# Reshaping a nanobody against a YbgC/FadM thioesterase

The target is a YbgC/FadM family acyl-CoA thioesterase from unclassified Campylobacteraceae, or possibly one domain of it.

Target sequence: MKIRVYYKDTDCGGIVYHARYLDFCEMARSELFFSRGKSPTRDGCHFAIKKIEADYIAPAKLGEMLEVRTQPAQIKHTSFSLHHEIYRDEKLLFAMDIVLVNLCQDGRPHAIHEEDRAFFKQLMA

Starting nanobody (VHH): QVQLVESGGGLVQVGGSLRLSCVVSGSDFSRGVMGWYRQAPGKRREMVADISSRGYARYAGSVKGRFTISRDNAKKTSYLQMNNVKPEDTGVYYCRLIGADSYWGQGTQVTVSS

Here is the predicted structure of the unmutated complex.
Amino acid sequence: MKIRVYYKDTDCGGIVYHARYLDFCEMARSELFFSRGKSPTRDGCHFAIKKIEADYIAPAKLGEMLEVRTQPAQIKHTSFSLHHEIYRDEKLLFAMDIVLVNLCQDGRPHAIHEEDRAFFKQLMA
Amino acid sequence: QVQLVESGGGLVQVGGSLRLSCVVSGSDFSRGVMGWYRQAPGKRREMVADISSRGYARYAGSVKGRFTISRDNAKKTSYLQMNNVKPEDTGVYYCRLIGADSYWGQGTQVTVSS
Repeated sequence: MKIRVYYKDTDCGGIVYHARYLDFCEMARSELFFSRGKSPTRDGCHFAIKKIEADYIAPAKLGEMLEVRTQPAQIKHTSFSLHHEIYRDEKLLFAMDIVLVNLCQDGRPHAIHEEDRAFFKQLMA
Repeated sequence: QVQLVESGGGLVQVGGSLRLSCVVSGSDFSRGVMGWYRQAPGKRREMVADISSRGYARYAGSVKGRFTISRDNAKKTSYLQMNNVKPEDTGVYYCRLIGADSYWGQGTQVTVSS
């Protein structure tokens, strides 16, 4: 997924604010569903972040074109993990591992629905 | 200064196996993505495989299931295990370190013969 850096993404120092990299990754992982006519929400459940581990390697600046690469890693009963990388051209700027849990209205983790599990397995193949 | 040194290239028979190594010096190997690329005569350099700092590997469709990329962060080394090689695998194999800057090795020749 390609994203241009706009003013709203930068701090007063002219570089991308650290939290915006997380938003870029969220846009990219949500687009895995939306671009295929699917939704990341199902039956009052959504995927909530359980854990993030991130490396800030080099800054991005206003007007730069970024590429977000999303790679599914593991599927468990109630959670799954992704690896995100953000590039400018062929330079790595940001890397992140994220664990998401299928969280429902009762505030508890539930088993990932079989349609979503099949979808993740297809993306992993 | 960053240096990448490939080794393990050579002549291999169709269906055979070969293991390439890339030793990296002068960089923060542990945070970079390691890649293997190849170039056949008259063709563009193409990605074969890459592996993230945390071990997430990606493969070109032409090598998926036959080649395995790995890395040893303690030794600052990336490996490409080439199994069941085919004539189309012939070419110069380059390792690449991708981080804040991008670096290439000098290449190692792999020749698949019948």

The site lies mostly on the target's β-strands. It offers acidic side chains (Glu53, Asp55, Glu85, Glu90, Asp97), rings (His83, Tyr87) and nonpolar groups (Ile57, Ala73, Leu92, Ala95), along with Arg69, Gln71 and Lys91. Both chains are numbered sequentially, without an antibody scheme.

All structures and outcomes here are computed, and none has been confirmed by experiment. Each variant is built from and compared with the incumbent, the best design so far. Replacements are always in the binder, mostly in its binding loops, the CDRs.

## 1. Ala57Pro

Ala57 in CDR2 hydrogen-bonds through its backbone to target Gln71. The Ala57Pro variant's affinity is estimated to be close to that of the starting design, which stays the incumbent.

Proline keeps the bond. Its ring restricts the backbone, apparently in a shape this loop can accept.

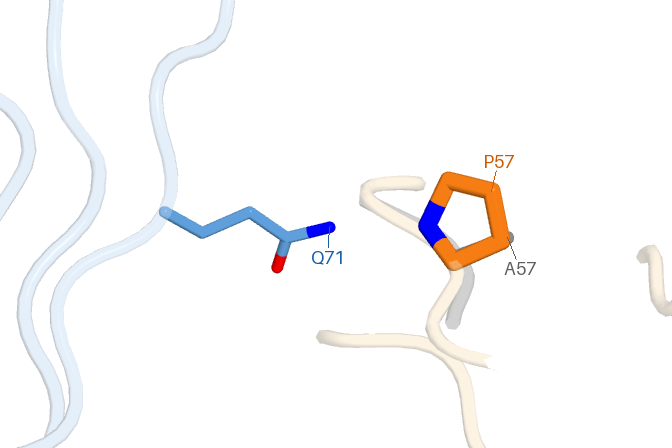
Ala57Pro beside target Gln71, with the old side chain gray, the new one orange and target residues blue. In every panel, a dashed line is a polar contact in that particular model; the text counts only contacts that most of the models share.

## 2. Arg31Trp/Arg96Ser/Ala100Val

Arg31 in CDR1 hydrogen-bonds to the backbone of target Tyr56. In CDR3, Arg96 forms a salt bridge with target Glu90, and Ala100 grazes target Ile57 and its surroundings. Swapped into the incumbent, these replacements severely impair predicted binding and are dropped.

No reliable binding arrangement emerges. Losing both arginines' polar contacts is a plausible cause, though the individual effects cannot be separated.

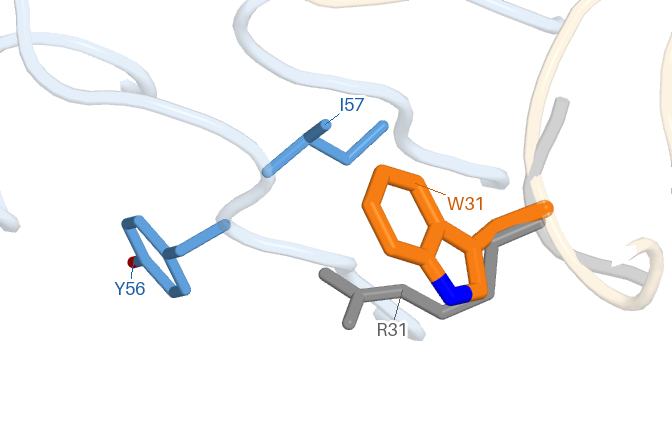
Arg31Trp overlaid on the earlier design's pose, near target Tyr56 and Ile57.

## 3. Ser52Tyr/Arg54Lys/Ser102Thr

In CDR2, Ser52 rests against target His83, while Arg54 pairs with target Glu53, Asp55 and Asp97. Ser102 in CDR3 just reaches target Glu90. In terms of binding, the trio is expected to make the nanobody superior to the incumbent, and all three carry forward.

Tyr52 lies against target His83, Leu92 and Ala95 and hydrogen-bonds to Asp55. Lys54 pairs with target Glu53 and Asp55, Thr102 remains peripheral, and binder Tyr56 gains a hydrogen bond to target Asp97. The new ring may fill space that serine left open, but this variant alone cannot assign credit.

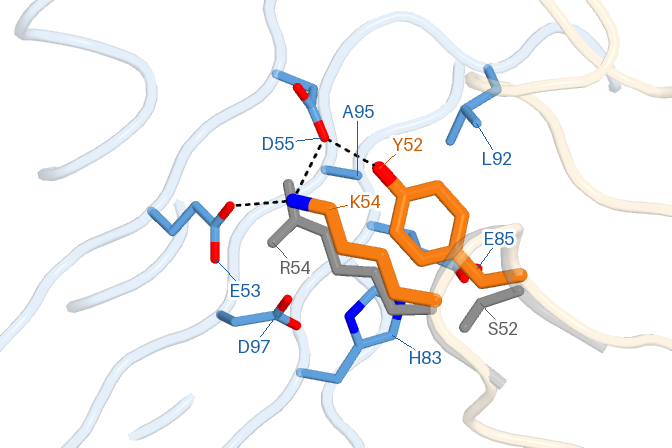
Ser52Tyr and Arg54Lys among target Glu53, Asp55, His83, Leu92, Ala95 and Asp97.

## 4. Arg31Lys/Tyr56Trp

Arg31 bonds to the target backbone. The binder's Tyr56, in CDR2, covers target Ala73 and His83 and hydrogen-bonds to Asp97. Once Arg31Lys/Tyr56Trp is introduced, the modelled interaction weakens, so the incumbent stands.

Trp56 retains tyrosine's partners, but Lys31 loses the backbone bond, and binder Arg58 slips off target Arg69. Lysine keeps the charge yet may lack the reach and hydrogen-bonding geometry of arginine. The bulkier tryptophan could also contribute.

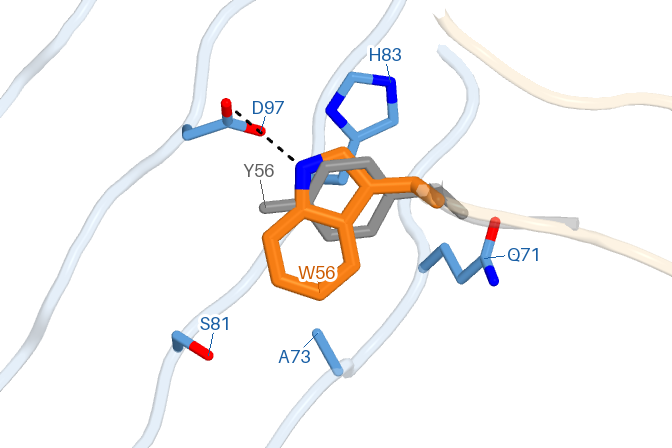
Tyr56Trp with target Gln71, Ala73, Ser81, His83 and Asp97.

## 5. Ala100Pro

Ala100 makes only glancing contact with target Ile57, Ala58, Lys91 and Leu92. In the computational screen, Ala100Pro is predicted to leave binding about unchanged, and it is not kept.

Pro100 settles against target Ile57, and binder Ile98 against target Tyr87. The added nonpolar contact brings no clear advantage here.

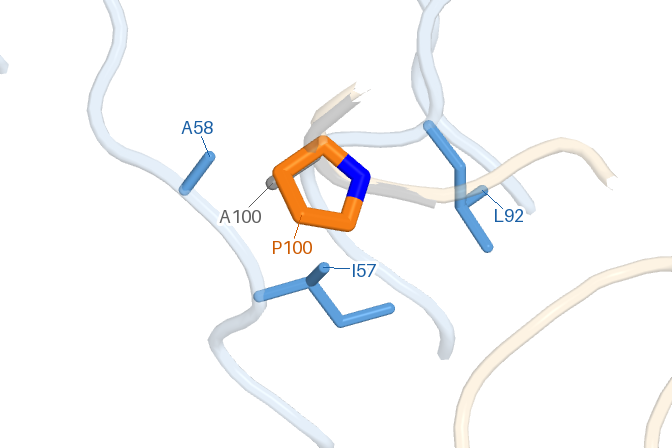
Ala100Pro near target Ile57, Ala58 and Leu92.

## 6. Tyr52Thr/Ile98Tyr/Gly99Lys

Tyr52 spans target Asp55, His83, Leu92 and Ala95. In CDR3, Ile98 brushes the region around target Tyr87, and Gly99 bonds backbone to backbone with target Leu92. The complex bearing these replacements is predicted to be far looser than the incumbent's, and they are discarded.

The nanobody cannot be placed with confidence. Threonine probably cannot cover the tyrosine's patch, and larger side chains at 98 and 99 may obstruct the close backbone approach.

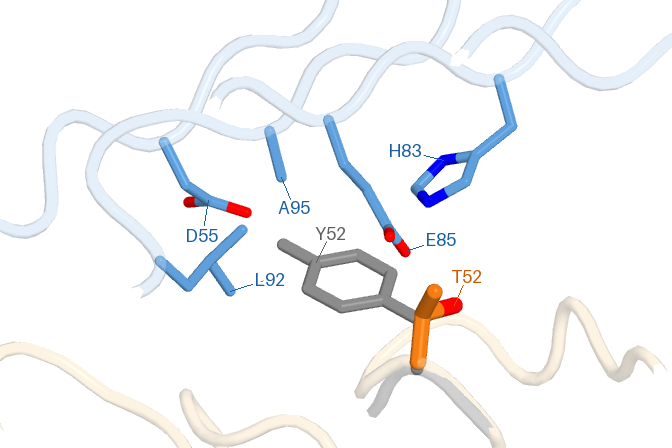
Tyr52Thr overlaid on the earlier design's pose, with target Asp55, His83, Glu85, Leu92 and Ala95.

## 7. Ala57Pro

Ala57 still bonds through its backbone to target Gln71, now in a loop carrying Tyr52 and Lys54. The Ala57Pro variant's affinity is estimated to be higher than the incumbent's, and it takes over.

The bond persists, while binder Arg58 stops leaning on target Arg69. These contacts do not clearly explain the gain. Proline may stiffen the altered loop in a useful shape, which would fit its neutral effect in the original loop.

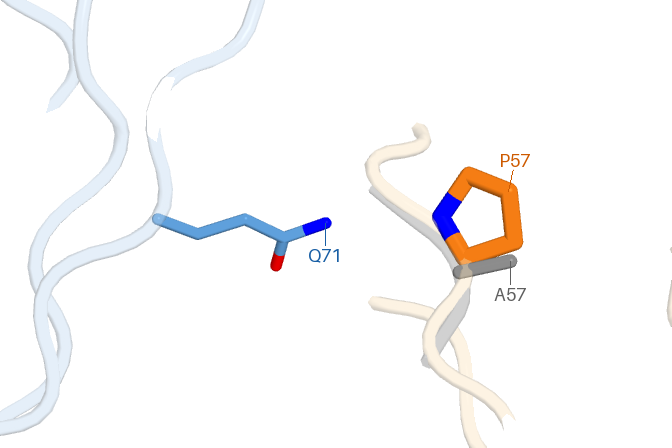
Ala57Pro next to target Gln71.

## 8. Tyr52Arg/Tyr56Gly

Both CDR2 tyrosines lie against target His83, with Tyr52 bonding to target Asp55 and Tyr56 to target Asp97. Swapped into the incumbent, Tyr52Arg/Tyr56Gly sharply reduces computed binding and is set aside.

The predicted complex is too uncertain to read contacts from. Removing both rings probably strips away much of the loop's packing surface, and glycine may add unwanted flexibility.

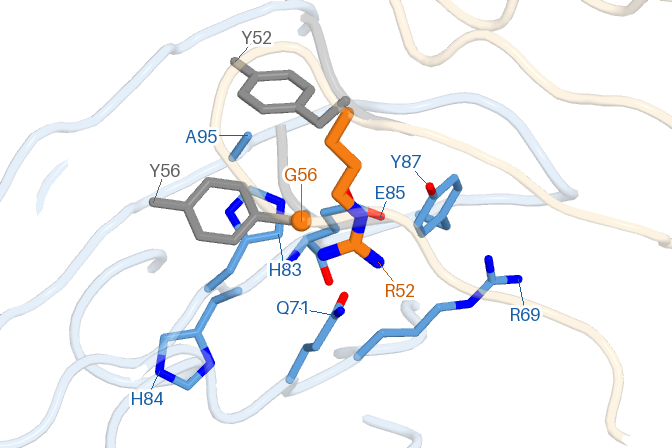
Tyr52Arg/Tyr56Gly overlaid on the earlier design's pose, near target Arg69, Gln71, His83 and Glu85.

## 9. Tyr52Ser

This reversion removes the ring that touches target His83, Leu92 and Ala95 and the hydroxyl that reaches Asp55. For binding, Tyr52Ser is expected to make the nanobody inferior to the incumbent, so tyrosine stays.

Ser52 retains only target His83. Binder Tyr56 also loses its hold on target Asp97, and nearby salt bridges rearrange. This isolates the value of Tyr52, which seems both to fill space and to support the other tyrosine.

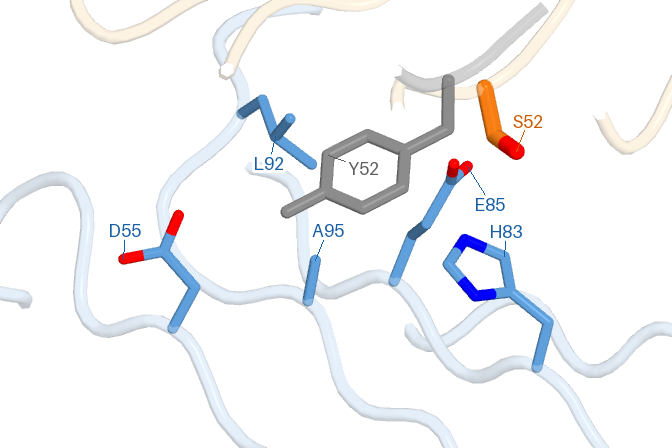
Tyr52Ser with target Asp55, His83, Glu85, Leu92 and Ala95.

## 10. Arg31Val/Arg96Tyr

Arg31 bonds to the backbone of target Tyr56, and Arg96 pairs with target Glu90. Once both replacements are introduced, the predicted interaction weakens, and neither is kept.

Val31 finds target Ile57, but its side chain cannot hydrogen-bond, and Tyr96 has no lasting partner. The new nonpolar contact apparently fails to repay the lost polar ones.

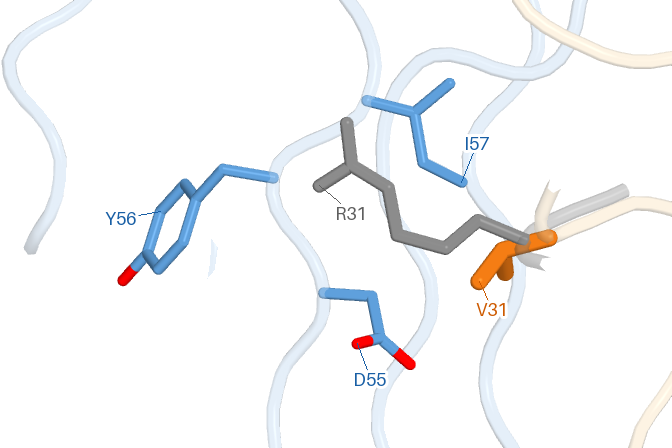
Arg31Val beside target Asp55, Tyr56 and Ile57.

## 11. Tyr52Arg

Tyr52, which lies across target His83, Leu92 and Ala95 and bonds to Asp55, now becomes arginine on its own. The screen predicts that this greatly weakens binding, leaving the incumbent in place.

Arg52 touches target His83 and forms a salt bridge with Glu85, but also approaches the target's positive Arg69. Binder Pro57 loses its bond to target Gln71. Repulsion and lost aromatic packing probably outweigh the new charge pair.

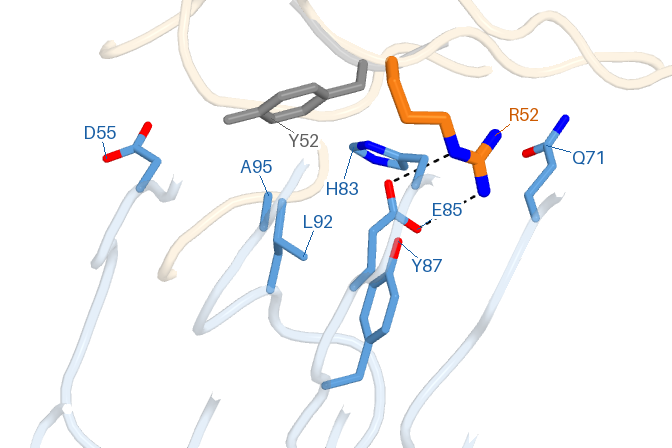
Tyr52Arg among target Asp55, Gln71, His83, Glu85 and Leu92.

## 12. Gly32Phe/Ala100Pro

Gly32 in CDR1 scarcely reaches target Leu92, and Ala100 sits loosely near target Ile57. The complex bearing Gly32Phe/Ala100Pro is predicted to be tighter, making this the new incumbent.

Both new rings press against target Ile57. Target Asp55 now pairs with binder Arg31 in place of Tyr52 and Lys54. Lys54 engages target Glu53, and Tyr52 leaves target Leu92. Burying Ile57 between two loops may drive the gain. Ala100Pro was neutral in an earlier design, which hints at a role for phenylalanine, but Gly32Phe is not tested alone.

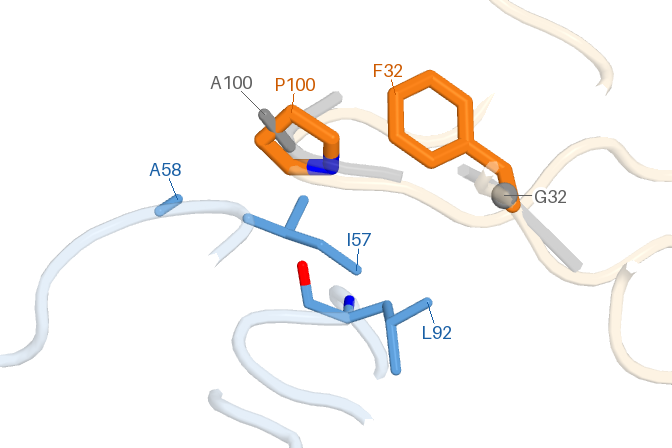
Gly32Phe and Ala100Pro with target Ile57, Ala58 and Leu92.

## 13. Asp28Val/Arg58Tyr

Asp28 in CDR1 has no stable target contact. Arg58 in CDR2 rests on target Gln71 and Arg69, despite sharing the latter's charge. This variant's affinity is estimated to be lower than the incumbent's, and it is dropped.

Tyr58 keeps both partners without the repulsion. Binder Arg31 and Tyr52 gain contacts with target Asp55, but Phe32 comes off target Ile57. That loss may matter, though which replacement causes it is unclear.

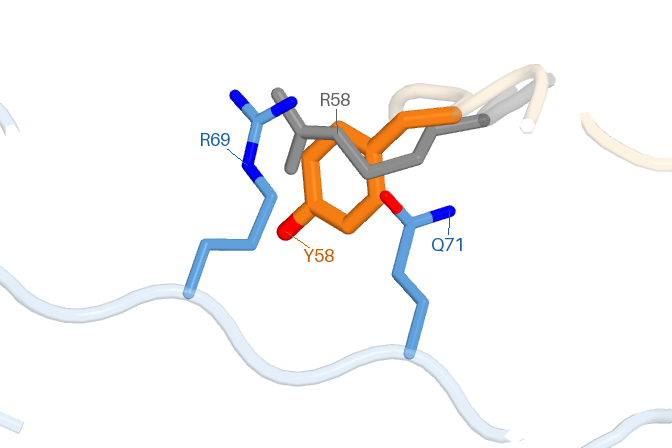
Arg58Tyr beside target Arg69 and Gln71.

## 14. Arg96Ser

Arg96 supplies CDR3's salt bridge to target Glu90. Swapped into the incumbent, Arg96Ser impairs predicted binding, so arginine remains.

Ser96 makes no consistent contact, although binder Pro100 picks up target Ala58. Serine is short and uncharged, so the missing salt bridge is the likely cause, in keeping with both earlier variants that removed Arg96.

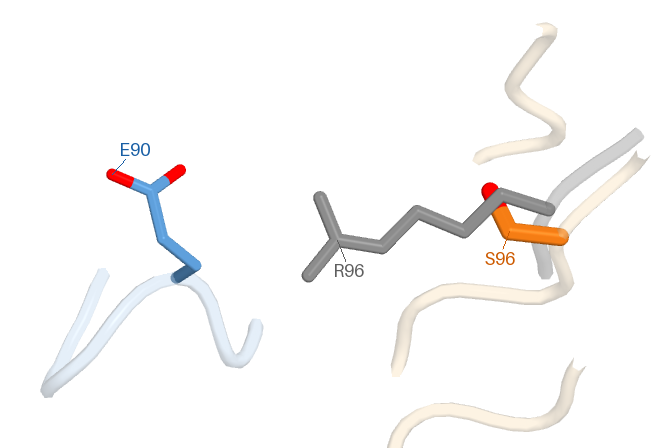
Arg96Ser near target Glu90.

## 15. Tyr52Asn/Lys54Asn

Tyr52 now sits on target His83 and Ala95, and Lys54 bridges target Glu53 and Asp97. In binding terms, the two asparagines are expected to make the nanobody far inferior to the incumbent, which stands.

No dependable placement is found. Asparagine can hydrogen-bond, but it offers neither a broad ring nor a positive charge, so CDR2 probably loses packing and electrostatic attraction together.

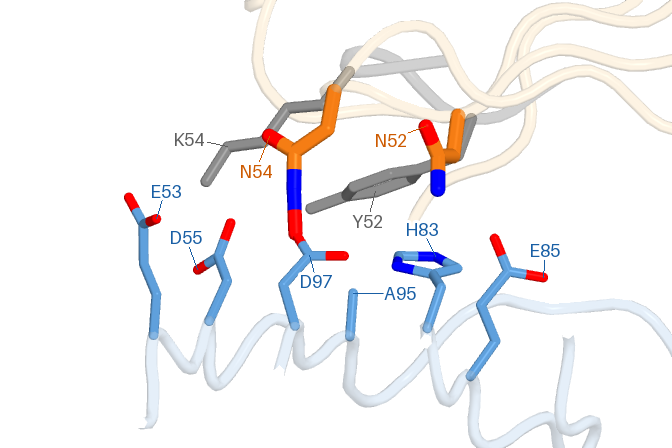
Tyr52Asn/Lys54Asn with target Glu53, Asp55, His83, Ala95 and Asp97.

## 16. Val33Ala/Ile98Arg/Gly99Ser

Val33 in CDR1 skims target Glu85, Tyr87 and Leu92. Ile98 rests on target Tyr87, and Gly99 bonds to the backbone of target Leu92. Once these replacements are introduced, the modelled interaction weakens drastically, and none carries forward.

The binding geometry is unresolved. As in variant 6, Ile98 and Gly99 change together, suggesting that this stretch is sensitive, though both variants also alter another position.

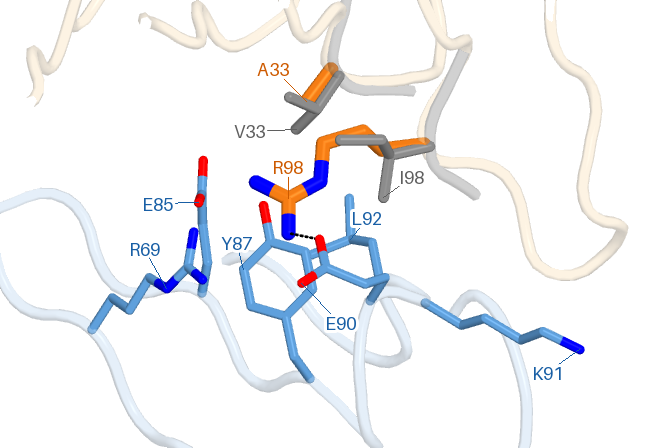
Ile98Arg and Val33Ala near target Glu85, Tyr87, Glu90, Lys91 and Leu92.

## 17. Tyr52Met/Pro57Ser

Tyr52 contacts target His83 and Ala95, while Pro57 holds the backbone bond to target Gln71. In the screen, this pair is predicted to weaken binding greatly, and the incumbent is retained.

Met52 touches target His83 and Glu85 but misses Ala95. Ser57 loses the bond to target Gln71, and binder Tyr56 loses its bond to target Asp97. Exchanging two rings for more flexible residues may leave CDR2 less well organized.

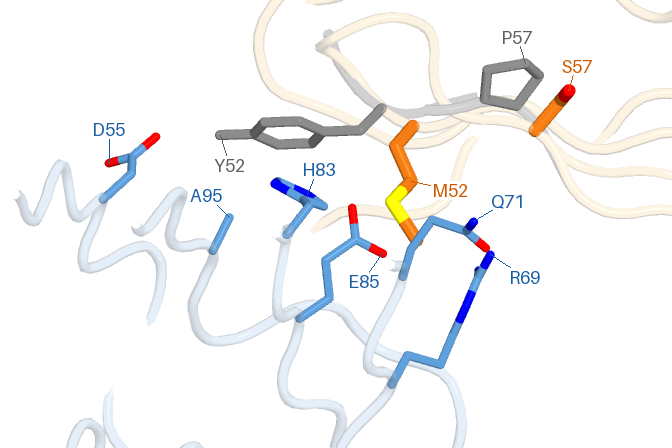
Tyr52Met/Pro57Ser with target Gln71, His83, Glu85 and Ala95.

## The final design

The overall best is variant 12, which differs from the start by Gly32Phe/Ser52Tyr/Arg54Lys/Ala57Pro/Ala100Pro/Ser102Thr. It is predicted to bind far better than the starting nanobody, with moderate confidence in the modelled interface.

Final sequence: QVQLVESGGGLVQVGGSLRLSCVVSGSDFSRFVMGWYRQAPGKRREMVADIYSKGYPRYAGSVKGRFTISRDNAKKTSYLQMNNVKPEDTGVYYCRLIGPDTYWGQGTQVTVSS

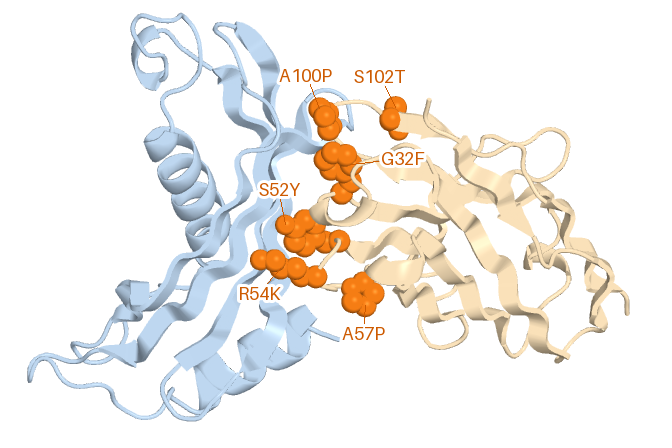
The final complex, with the target pale blue, the binder pale orange and side chains that differ from the start as orange spheres.

## What this target wants from a binder

The predictions favor an aromatic, conformationally restrained CDR2. Tyrosine at binder position 52, over target His83 and Ala95, has the strongest support, since every variant replacing it fares worse. Pro57 helps once Tyr52 and Lys54 are present. Binder Tyr56 also covers His83, though it is never varied alone.

They also favor positive side chains facing the target's acids: Arg96 at Glu90, Lys54 at Glu53 and Asp97, and Arg31 at Asp55 and the adjacent backbone. Of these, only Arg96 is tested in isolation. Nonpolar contacts complete the interface, with Phe32 and Pro100 together on target Ile57 and Ile98 on target Tyr87, while Gly99 bonds to the backbone of target Leu92.

The predictions argue against shrinking binder position 52, placing arginine there near target Arg69, or removing the charges that meet the acidic residues. Combinations that disturb Ile98 and Gly99 are also best avoided.